How does an antibody grip a surface where acidic side chains lie among hydrophobic ones? It has to cover the nonpolar groups without stranding charges away from water or a partner. The target here is a FeoA-like domain-containing protein of ferrous iron transport from Helicobacter, and the binder is an antibody Fv. The structures and outcomes below are a model's predictions, plausible but untested by experiment.

Target sequence: MTSNTANALDTLETTTLNAITLDECKPNHCYKITSIHFTNQAIKERLASFGVVRGALCTILCAAPNKATLSIQVNQTLVALRGEEAKLIFVEPIHR

Starting design: VH: EVQLVQSGAEVKKPGESLKISCRGSGYEFIYYKIGWVRQMPGKGLEWMGIIYALVSVTRYSPSFQGQVTISADKSINTAYLQWSSLKASDTAMYYCARVLRSSEPPIFGLDYWGQGTLVTVSS VL: DIQMTQSPSSLSASVGDRVTITCRASQSIGNALNWYQQKPGKTPKLLIYAADKLQSGVPSRFSGSGSGTDFTLTISSLQPEDFATYYCQQGYGSSGASFGQGTKVEIK

Predicted complex (target, then binder):
């Protein structure tokens, strides 16, 4: 168990360092939310009510030129995010 | 403007401890990873390790694993490089640098560099 | 472990020359290759990221190319301020990166 646990932790840290945030994603590509790091509980709850939670699948629709805002689609819901919020949402790409 | 300001030069003896700092300003510190790079006198650049303060993740180059400690204090936008017992072979210039935020996939480029901290370890 | 090998380790050139520096990775790294310039006594400076993208504020005489294992930094017309040491760096690995050994460009 110790060897397998150490390997799992090492893999998680490696995956976290290689993870990208939602503001770094390509438009019209699909991603899975792997973690969310909001400190403000009200923002966390508001975004969760739109389906922006760990494990959710999302697609980047468009971004303002300076990436101050992004529009994403989560489960048929269109969600507008501030760039600051998107930088706290970790994702991984999904094929198809 | 983006700046990384490192602590001043250090002259130490073998066996002493040391903690040098790298303070970021002009940007949101926690959104960026910070890398540490060593340059021994007359030699090239060597990657030491990386910290992502937002998620408290630190990873080391294999050559430096167990040789140094990398840490950060988010409340003052500062990363640290630390030795518990310095050796003469630790004499070098030490740079911190910010990892650029790239598109997918990550490429770990270092877009802004601190001015360096010269560490001299001798009797 | 990804080893980065630069070639040549040094070269002498005249102002106006076209300079080419190569960097080879021990395994495919896609486009995760960055180039830096370091002048004596100065901090390193990012020139090229993602193999071929010019960093803001870097003169257009610098360009990068390549993907996979073989990469090239080109200075189309060498200027007096370009005499420096150049490093490639792979950013493919999660434990950090590795640098090539450097290429010193000297005045002839």
């Amino acid at each position: 168990m110790t060897s397998n646990t150490a390997n799992a932790l090492d893999t998680l840290e490696t995956t976290t360092l290689n993870a990208i945030t939602l503001d770094e994603c390509k438009p019209n590509h699909c991603y899975k939310i792997t973690s969310i790091h909001f400190t403000n509980q009200a923002i966390k709850e508001r975004l969760a009510s739109f389906g922006v939670v760990r494990g959710a699948l999302c697609t980047i629709l468009c971004a303002a030129p300076n990436k101050a805002t992004l529009s994403i689609q989560v489960n048929q819901t269109l969600v507008a995010l501030r760039g600051e919020e998107a930088k706290l949402i970790f994702v991984e790409p999904i094929h198809r | 403007e983006v700046q990384l300001v490192q602590s001043g030069a250090e002259v130490k003896k073998p066996g002493e401890s040391l903690k040098i700092s790298c303070r970021g300003s002009g940007y949101e510190f926690i959104y960026y990873k910070i890398g540490w790079v060593r340059q021994m006198p007359g030699k090239g650049l060597e990657w030491m390790g990386i910290i992502y303060a937002l998620v408290s993740v630190t990873r080391y180059s294999p050559s430096f694993q167990g040789q140094v400690t990398i840490s950060a204090d988010k409340s003052i936008n500062t990363a640290y490089l630390q030795w518990s017992s310095l050796k003469a072979s630790d004499t070098a210039m030490y740079y911190c640098a910010r990892v650029l935020r790239s598109s997918e996939p990550p490429i770990f480029g270092l877009d802004y560099w601190g001015q360096g901290t010269l560490v001299t370890v001798s009797s | 472990d990804i080893q980065m090998t630069q070639s040549p380790s040094s070269l002498s050139a005249s102002v106006g020359d076209r300079v080419t520096i190569t960097c080879r990775a021990s395994q495919s790294i896609g486009n995760a290759l960055n180039w830096y310039q370091q002048k004596p006594g100065k901090t390193p400076k990012l020139l090229i990221y993602a193999a071929d993208k010019l960093q803001s504020g870097v003169p257009s005489r610098f360009s990068g190319s390549g993907s996979g294992t073989d990469f090239t930094l080109t200075i189309s017309s060498l200027q007096p301020e370009d005499f420096a040491t150049y490093y490639c760096q792979q950013g493919y690995g999660s434990s950090g990166a590795s640098f090539g050994q450097g290429t010193k460009v000297e005045i002839k």

Numbering runs sequentially along each chain. Binder residues are labelled VH or VL, and the others belong to the target.

The site is largely helical, with acidic D10, E13, D23, E24 and E84, basic K87, and nonpolar L17 and L88. Strand residues Y31, F90 and P93 and loop residues such as I20 and H37 complete it. Each trial alters the reference, the best design so far, and is compared with it.

## Trial 1: VH 31 and 101

What happens with VH Y31M in CDR-H1 and VH R101I in CDR-H3?

Result: Predicted binding is far weaker, and the starting design remains the reference. The model cannot place the variant reliably. In the reference, VH Y31 rests against K87 and L88, while VH R101 hydrogen-bonds to T21 and forms salt bridges with D23 and E24. Isoleucine can supply neither polar interaction, a likely cost, though methionine may contribute too.

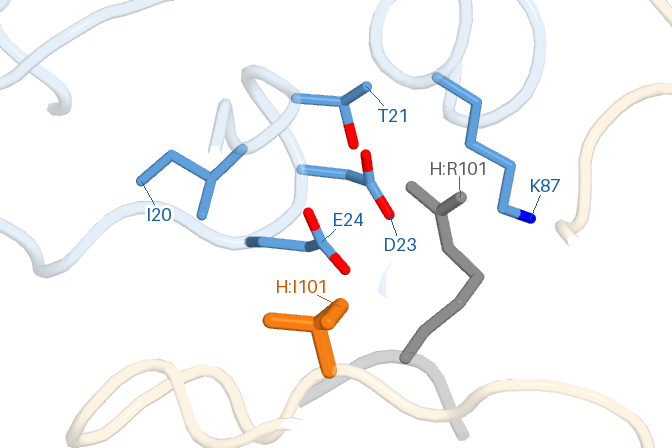
VH R101I laid onto the earlier pose near target T21, D23, E24 and K87, with the old side chain gray, the new one orange and target residues blue. These views use one predicted model apiece and draw its polar contacts as dashes; some don't hold up in repeat predictions, and the text doesn't count them.

## Trial 2: VH 30 and 31

How do VH I30K and VH Y31F, both in CDR-H1, fare?

Result: The variant is a better predicted binder and becomes the reference. VH F31 lies against K87 and L88 as tyrosine did, so the hydroxyl seems dispensable. VH 30 has no lasting target contact before or after. The contacts do not explain the gain.

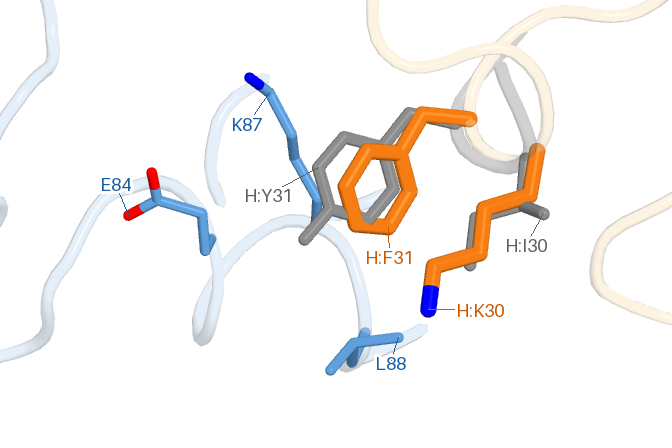
VH Y31F and I30K with target E84, K87 and L88.

## Trial 3: VH 101, 106 and 108

What follows from VH R101Y, P106Q and F108Q in CDR-H3?

Result: The design scores far below the reference, with no dependable pose. Tyrosine lacks the charge that pairs VH R101 with D23 and E24. The glutamines replace VH P106, which sits against N18 and I20, and VH F108, which grazes L17 and N18. Lost charge pairing and a reshaped loop are both plausible causes.

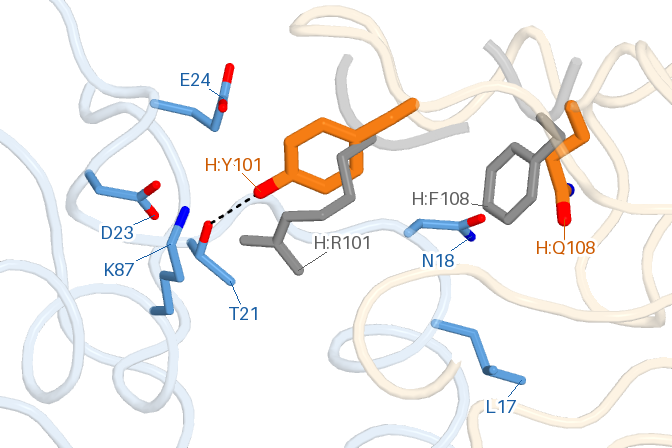
VH R101Y and F108Q with target L17, N18, D23 and E24.

## Trial 4: VH 52, 57 and 104

What do VH Y52S and V57D in CDR-H2 do alongside VH E104D in CDR-H3?

Result: Computed binding goes down. VH Y52 covers L17 and F90, whereas serine only brushes L17. VH D57 hydrogen-bonds to T16 and stays against L17, but loses valine's contact with E13. VH D104 keeps I20 and the hydrogen bond to target Y31, trading P93 for K26, to which it makes a backbone hydrogen bond. VH R59 also loses its salt bridge with D10. The new bonds apparently do not repay these losses.

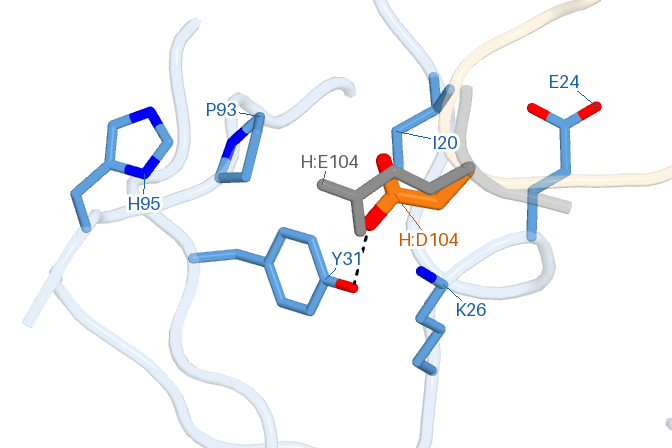
VH E104D with target I20, K26, Y31 and P93.

## Trial 5: VH 102 and 108

What is the effect of VH S102A and F108E in CDR-H3?

Result: This is a much poorer predicted binder, and its placement is uncertain. The original contacts are light: VH S102 with E24, and VH F108 with L17 and N18. Phenylalanine may support the loop's shape, or glutamate may be unwelcome near L17, but neither replacement is tested alone.

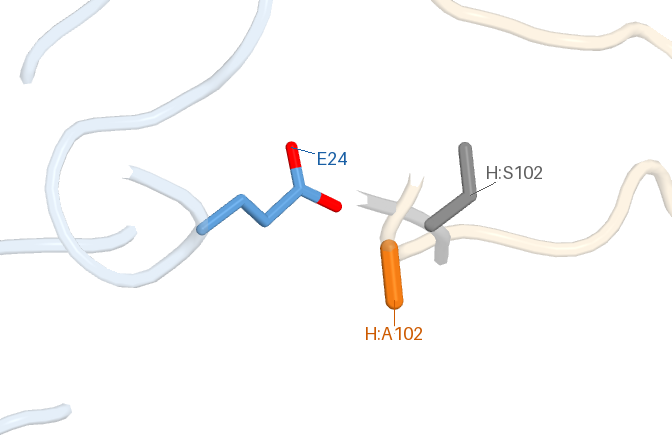
VH S102A with target E24.

## Trial 6: VH 28, 50 and 102

How does the design respond to VH E28D, I50F and S102K, one in each VH CDR?

Result: It is far inferior by the score, and no trustworthy pose emerges. Aspartate retains the negative charge that VH E28 holds near E84. Phenylalanine may crowd L17 where VH I50 fits against it, and lysine adds bulk where VH S102 skims E24. The cause remains unresolved.

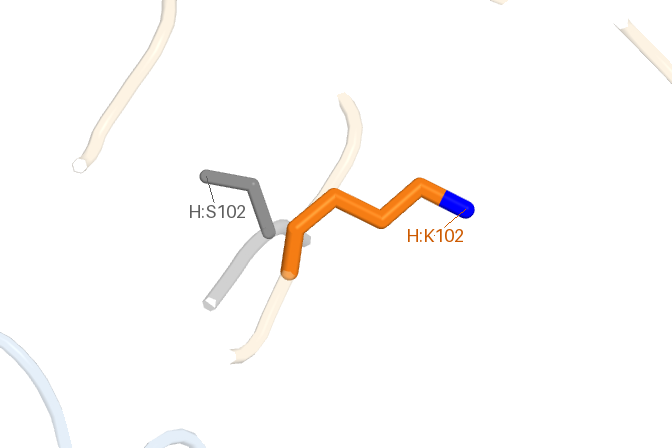
VH S102K laid onto the earlier pose, with no target residue close enough to be drawn.

## Trial 7: VH 55 and VL 95

What comes of VH V55P in CDR-H2 with VL S95A in CDR-L3?

Result: Computed binding drops sharply, and the model finds no convincing placement. VH V55 nestles against T16, H37 and F90, while VL S95 has no consistent target contact. Proline is the likelier cause, since it restricts the backbone and removes an amide hydrogen in a contacting loop.

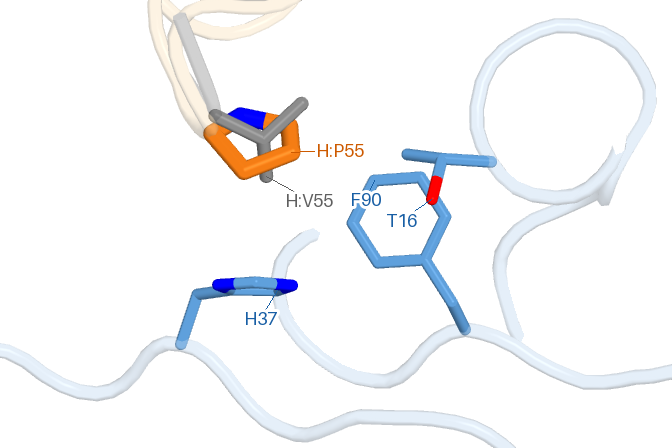
VH V55P with target T16, H37 and F90.

## Trial 8: VH 28, 33 and 59

What about VH E28Y and K33R in CDR-H1, together with VH R59L in CDR-H2?

Result: The variant scores far below the reference and cannot be positioned with confidence. Tyrosine removes the like charge near E84, but other positions have more to lose. VH K33 hydrogen-bonds to the L17 backbone, a geometry that bulkier arginine may not match. Leucine cannot reproduce the VH R59 salt bridge with D10 or its hydrogen bond to T14.

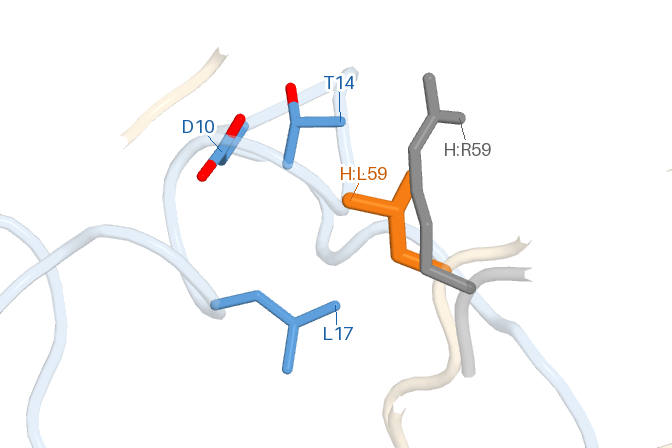
VH R59L with target D10, T14 and L17.

## Trial 9: VH 54 and 59

How does VH R59L fare when paired with VH L54A, also in CDR-H2?

Result: Predicted binding is weaker. VH L59 still touches L17 but gives up D10 and T14. Alanine scarcely reaches L88, where VH L54 covers L88 and F90. Elsewhere, contacts with T16 and N18 are lost, while VH F31 gains E84 and VH Y52 bonds to the K87 backbone. Because a pose survives, VH R59L alone probably does not account for trial 8.

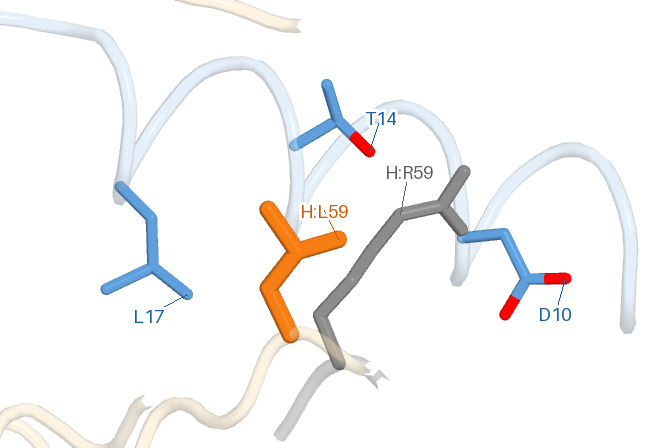
VH R59L beside target D10, T14 and L17.

## Trial 10: VH 52 and 54

What do VH Y52D and L54F in CDR-H2 bring?

Result: The design is a far poorer predicted binder, without a credible pose. In the reference, VH Y52 meets L17 and F90, and VH L54 meets L88 and F90. Aspartate would put a charge against this nonpolar patch, and phenylalanine may overfill it.

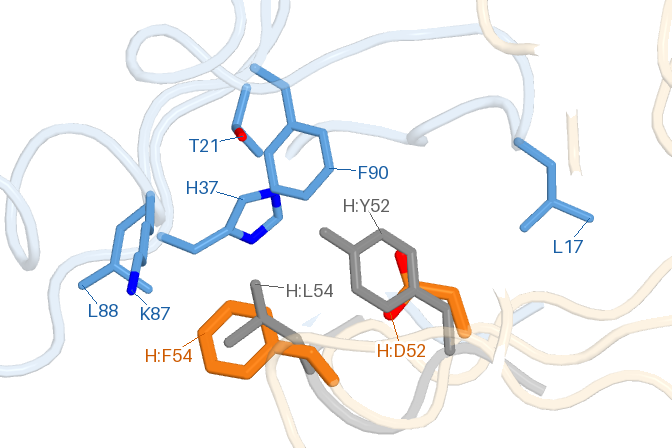
VH L54F and Y52D with target L17, L88 and F90.

## Trial 11: VH 55, 57 and 58

What happens when CDR-H2 takes VH V55F, V57A and T58K?

Result: Computed binding goes up, making this the reference. VH F55 presents a broader surface to valine's partners T16, H37 and F90, and the smaller VH A57 keeps E13, T16 and L17. VH K58 makes a backbone hydrogen bond to E13, which threonine only grazes. VH Y52 leaves L17 and F90, VH L54 leaves F90, VH F31 gains E84, and VH R101 nears the like-charged K87. The loop seems to settle into a better overall fit, with no single replacement shown to be responsible.

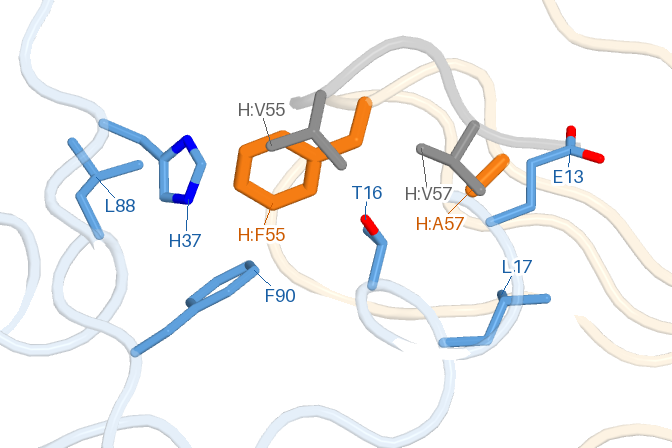
VH V55F and V57A with target E13, T16, L17, H37 and F90.

## Trial 12: VH 31, 55 and 106

How do VH F31D, F55A and P106N, spread across the VH CDRs, compare?

Result: The variant is inferior by the score, and its pose shifts. VH D31 forms a salt bridge with K87 but loses L88 and lies near the like-charged E84. VH A55 retains only H37, while VH A57 and K58 lose E13. VH N106 exchanges proline's packing on N18 for a backbone hydrogen bond. Other polar links appear, including VH K30 with E84, but they seem not to compensate for the missing rings.

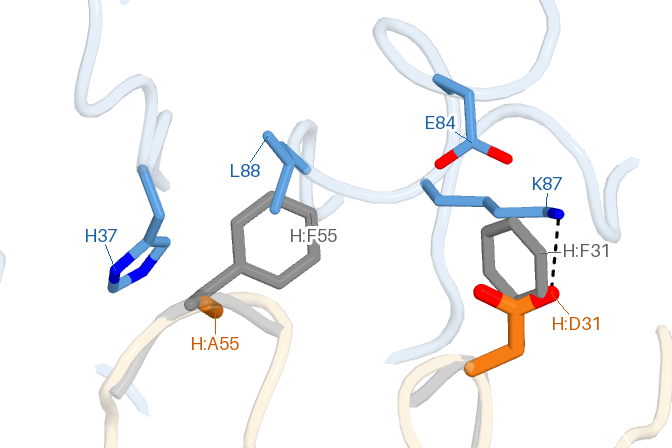
VH F55A and F31D with target H37, E84, K87 and L88, the old binder laid onto the new pose.

## Trial 13: VH 54, VH 102 and VL 30

What follows from VH L54I in CDR-H2, VH S102G in CDR-H3 and VL G30S in CDR-L1?

Result: Predicted binding is stronger, and all three replacements enter the reference. VH G102 makes a backbone hydrogen bond to E24, which serine only skims, perhaps because glycine allows more backbone conformations. VH 54 still just brushes L88, and VL 30 still has no stable contact. VH E28 gains a salt bridge with K87, VH Y52 returns to L17, and VH R101 no longer sits close to the K87 charge, though VH E104 loses K26. Several of these changes may contribute.

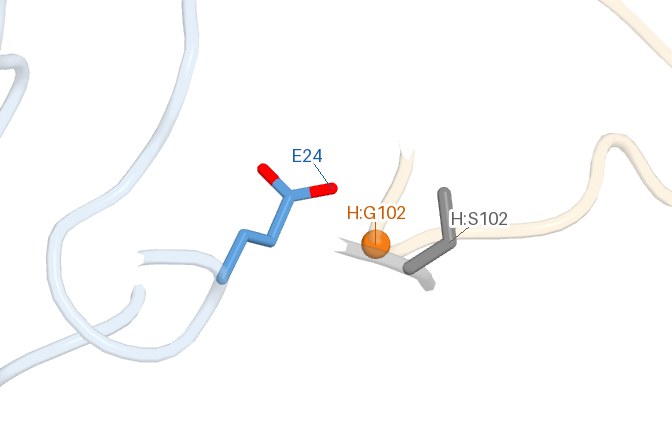
VH S102G with target E24.

## Trial 14: VH 56 and 102

What is the effect of VH S56G in CDR-H2 with VH G102R in CDR-H3?

Result: The variant scores below the reference. VH 56 touches E13 lightly either way. Despite its complementary charge, VH R102 only grazes E24, and the backbone hydrogen bond disappears. This suggests that loop geometry matters more here than charge.

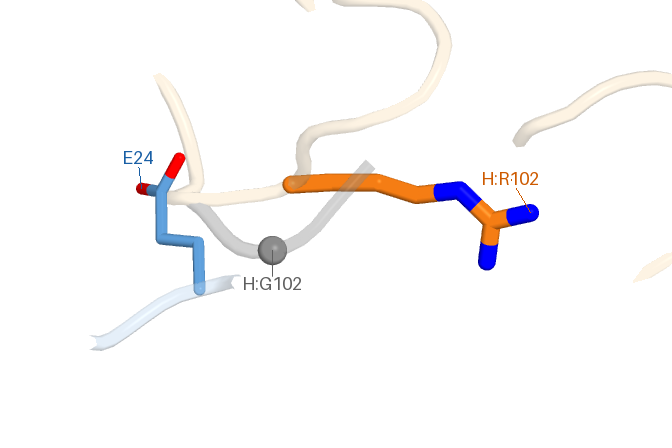
VH G102R with target E24.

## Trial 15: VH 31, VH 55 and VL 94

What do VH F31I in CDR-H1, VH F55Y in CDR-H2 and VL S94G in CDR-L3 do?

Result: Computed binding falls a long way. VH I31 keeps K87 but loses E84 and L88. VH Y55 keeps T16 and F90 but loses H37 and L88, and VH Y52 leaves T16. VL G94 makes a backbone hydrogen bond to N18, which serine hardly reaches, and VH P106 gains I20. Reduced cover of L88 and H37 plausibly outweighs those additions.

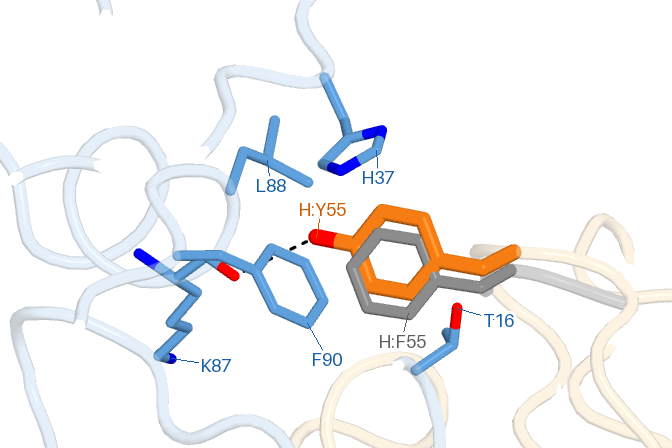
VH F55Y with target T16, H37, L88 and F90.

## The final design and its target

The best design comes from trial 13 and carries VH I30K, Y31F, L54I, V55F, V57A, T58K and S102G, plus VL G30S. It scores far above the start, with moderate confidence in its predicted interface.

Final design: VH: EVQLVQSGAEVKKPGESLKISCRGSGYEFKFYKIGWVRQMPGKGLEWMGIIYAIFSAKRYSPSFQGQVTISADKSINTAYLQWSSLKASDTAMYYCARVLRGSEPPIFGLDYWGQGTLVTVSS VL: DIQMTQSPSSLSASVGDRVTITCRASQSISNALNWYQQKPGKTPKLLIYAADKLQSGVPSRFSGSGSGTDFTLTISSLQPEDFATYYCQQGYGSSGASFGQGTKVEIK

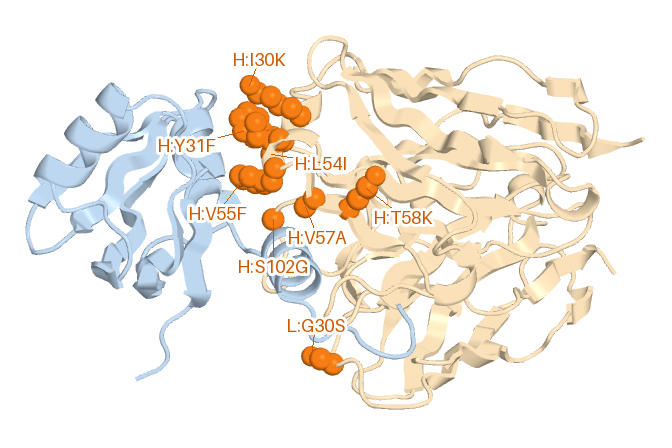
The final complex, with the target pale blue, the binder pale orange and side chains that differ from the start shown as orange spheres.

Because the replacements come in groups, preferences at single positions are inferences. The predictions favor an interface carried by VH, with phenylalanine at VH 31 against E84, K87 and L88, and at VH 55 against T16, H37, L88 and F90. Around L17 they favor the nonpolar surfaces of VH I50, Y52 and A57, with VH K33 bonding to the target backbone.

The favored polar partners are VH R101 for T21, D23 and E24, VH E28 for K87, VH R59 for T14, and VH E104 for target Y31. Backbone hydrogen bonds tie VH K58 to E13 and the flexible VH G102 to E24, while VH P106 rests on N18.

The predictions argue against removing the charge at VH 101, putting acids at VH 31 or 52, placing proline at VH 55, making VH 108 polar, or adding long basic side chains at VH 102. Above all, they disfavor trading away nonpolar cover of L17, L88 and F90 for an extra hydrogen bond or salt bridge.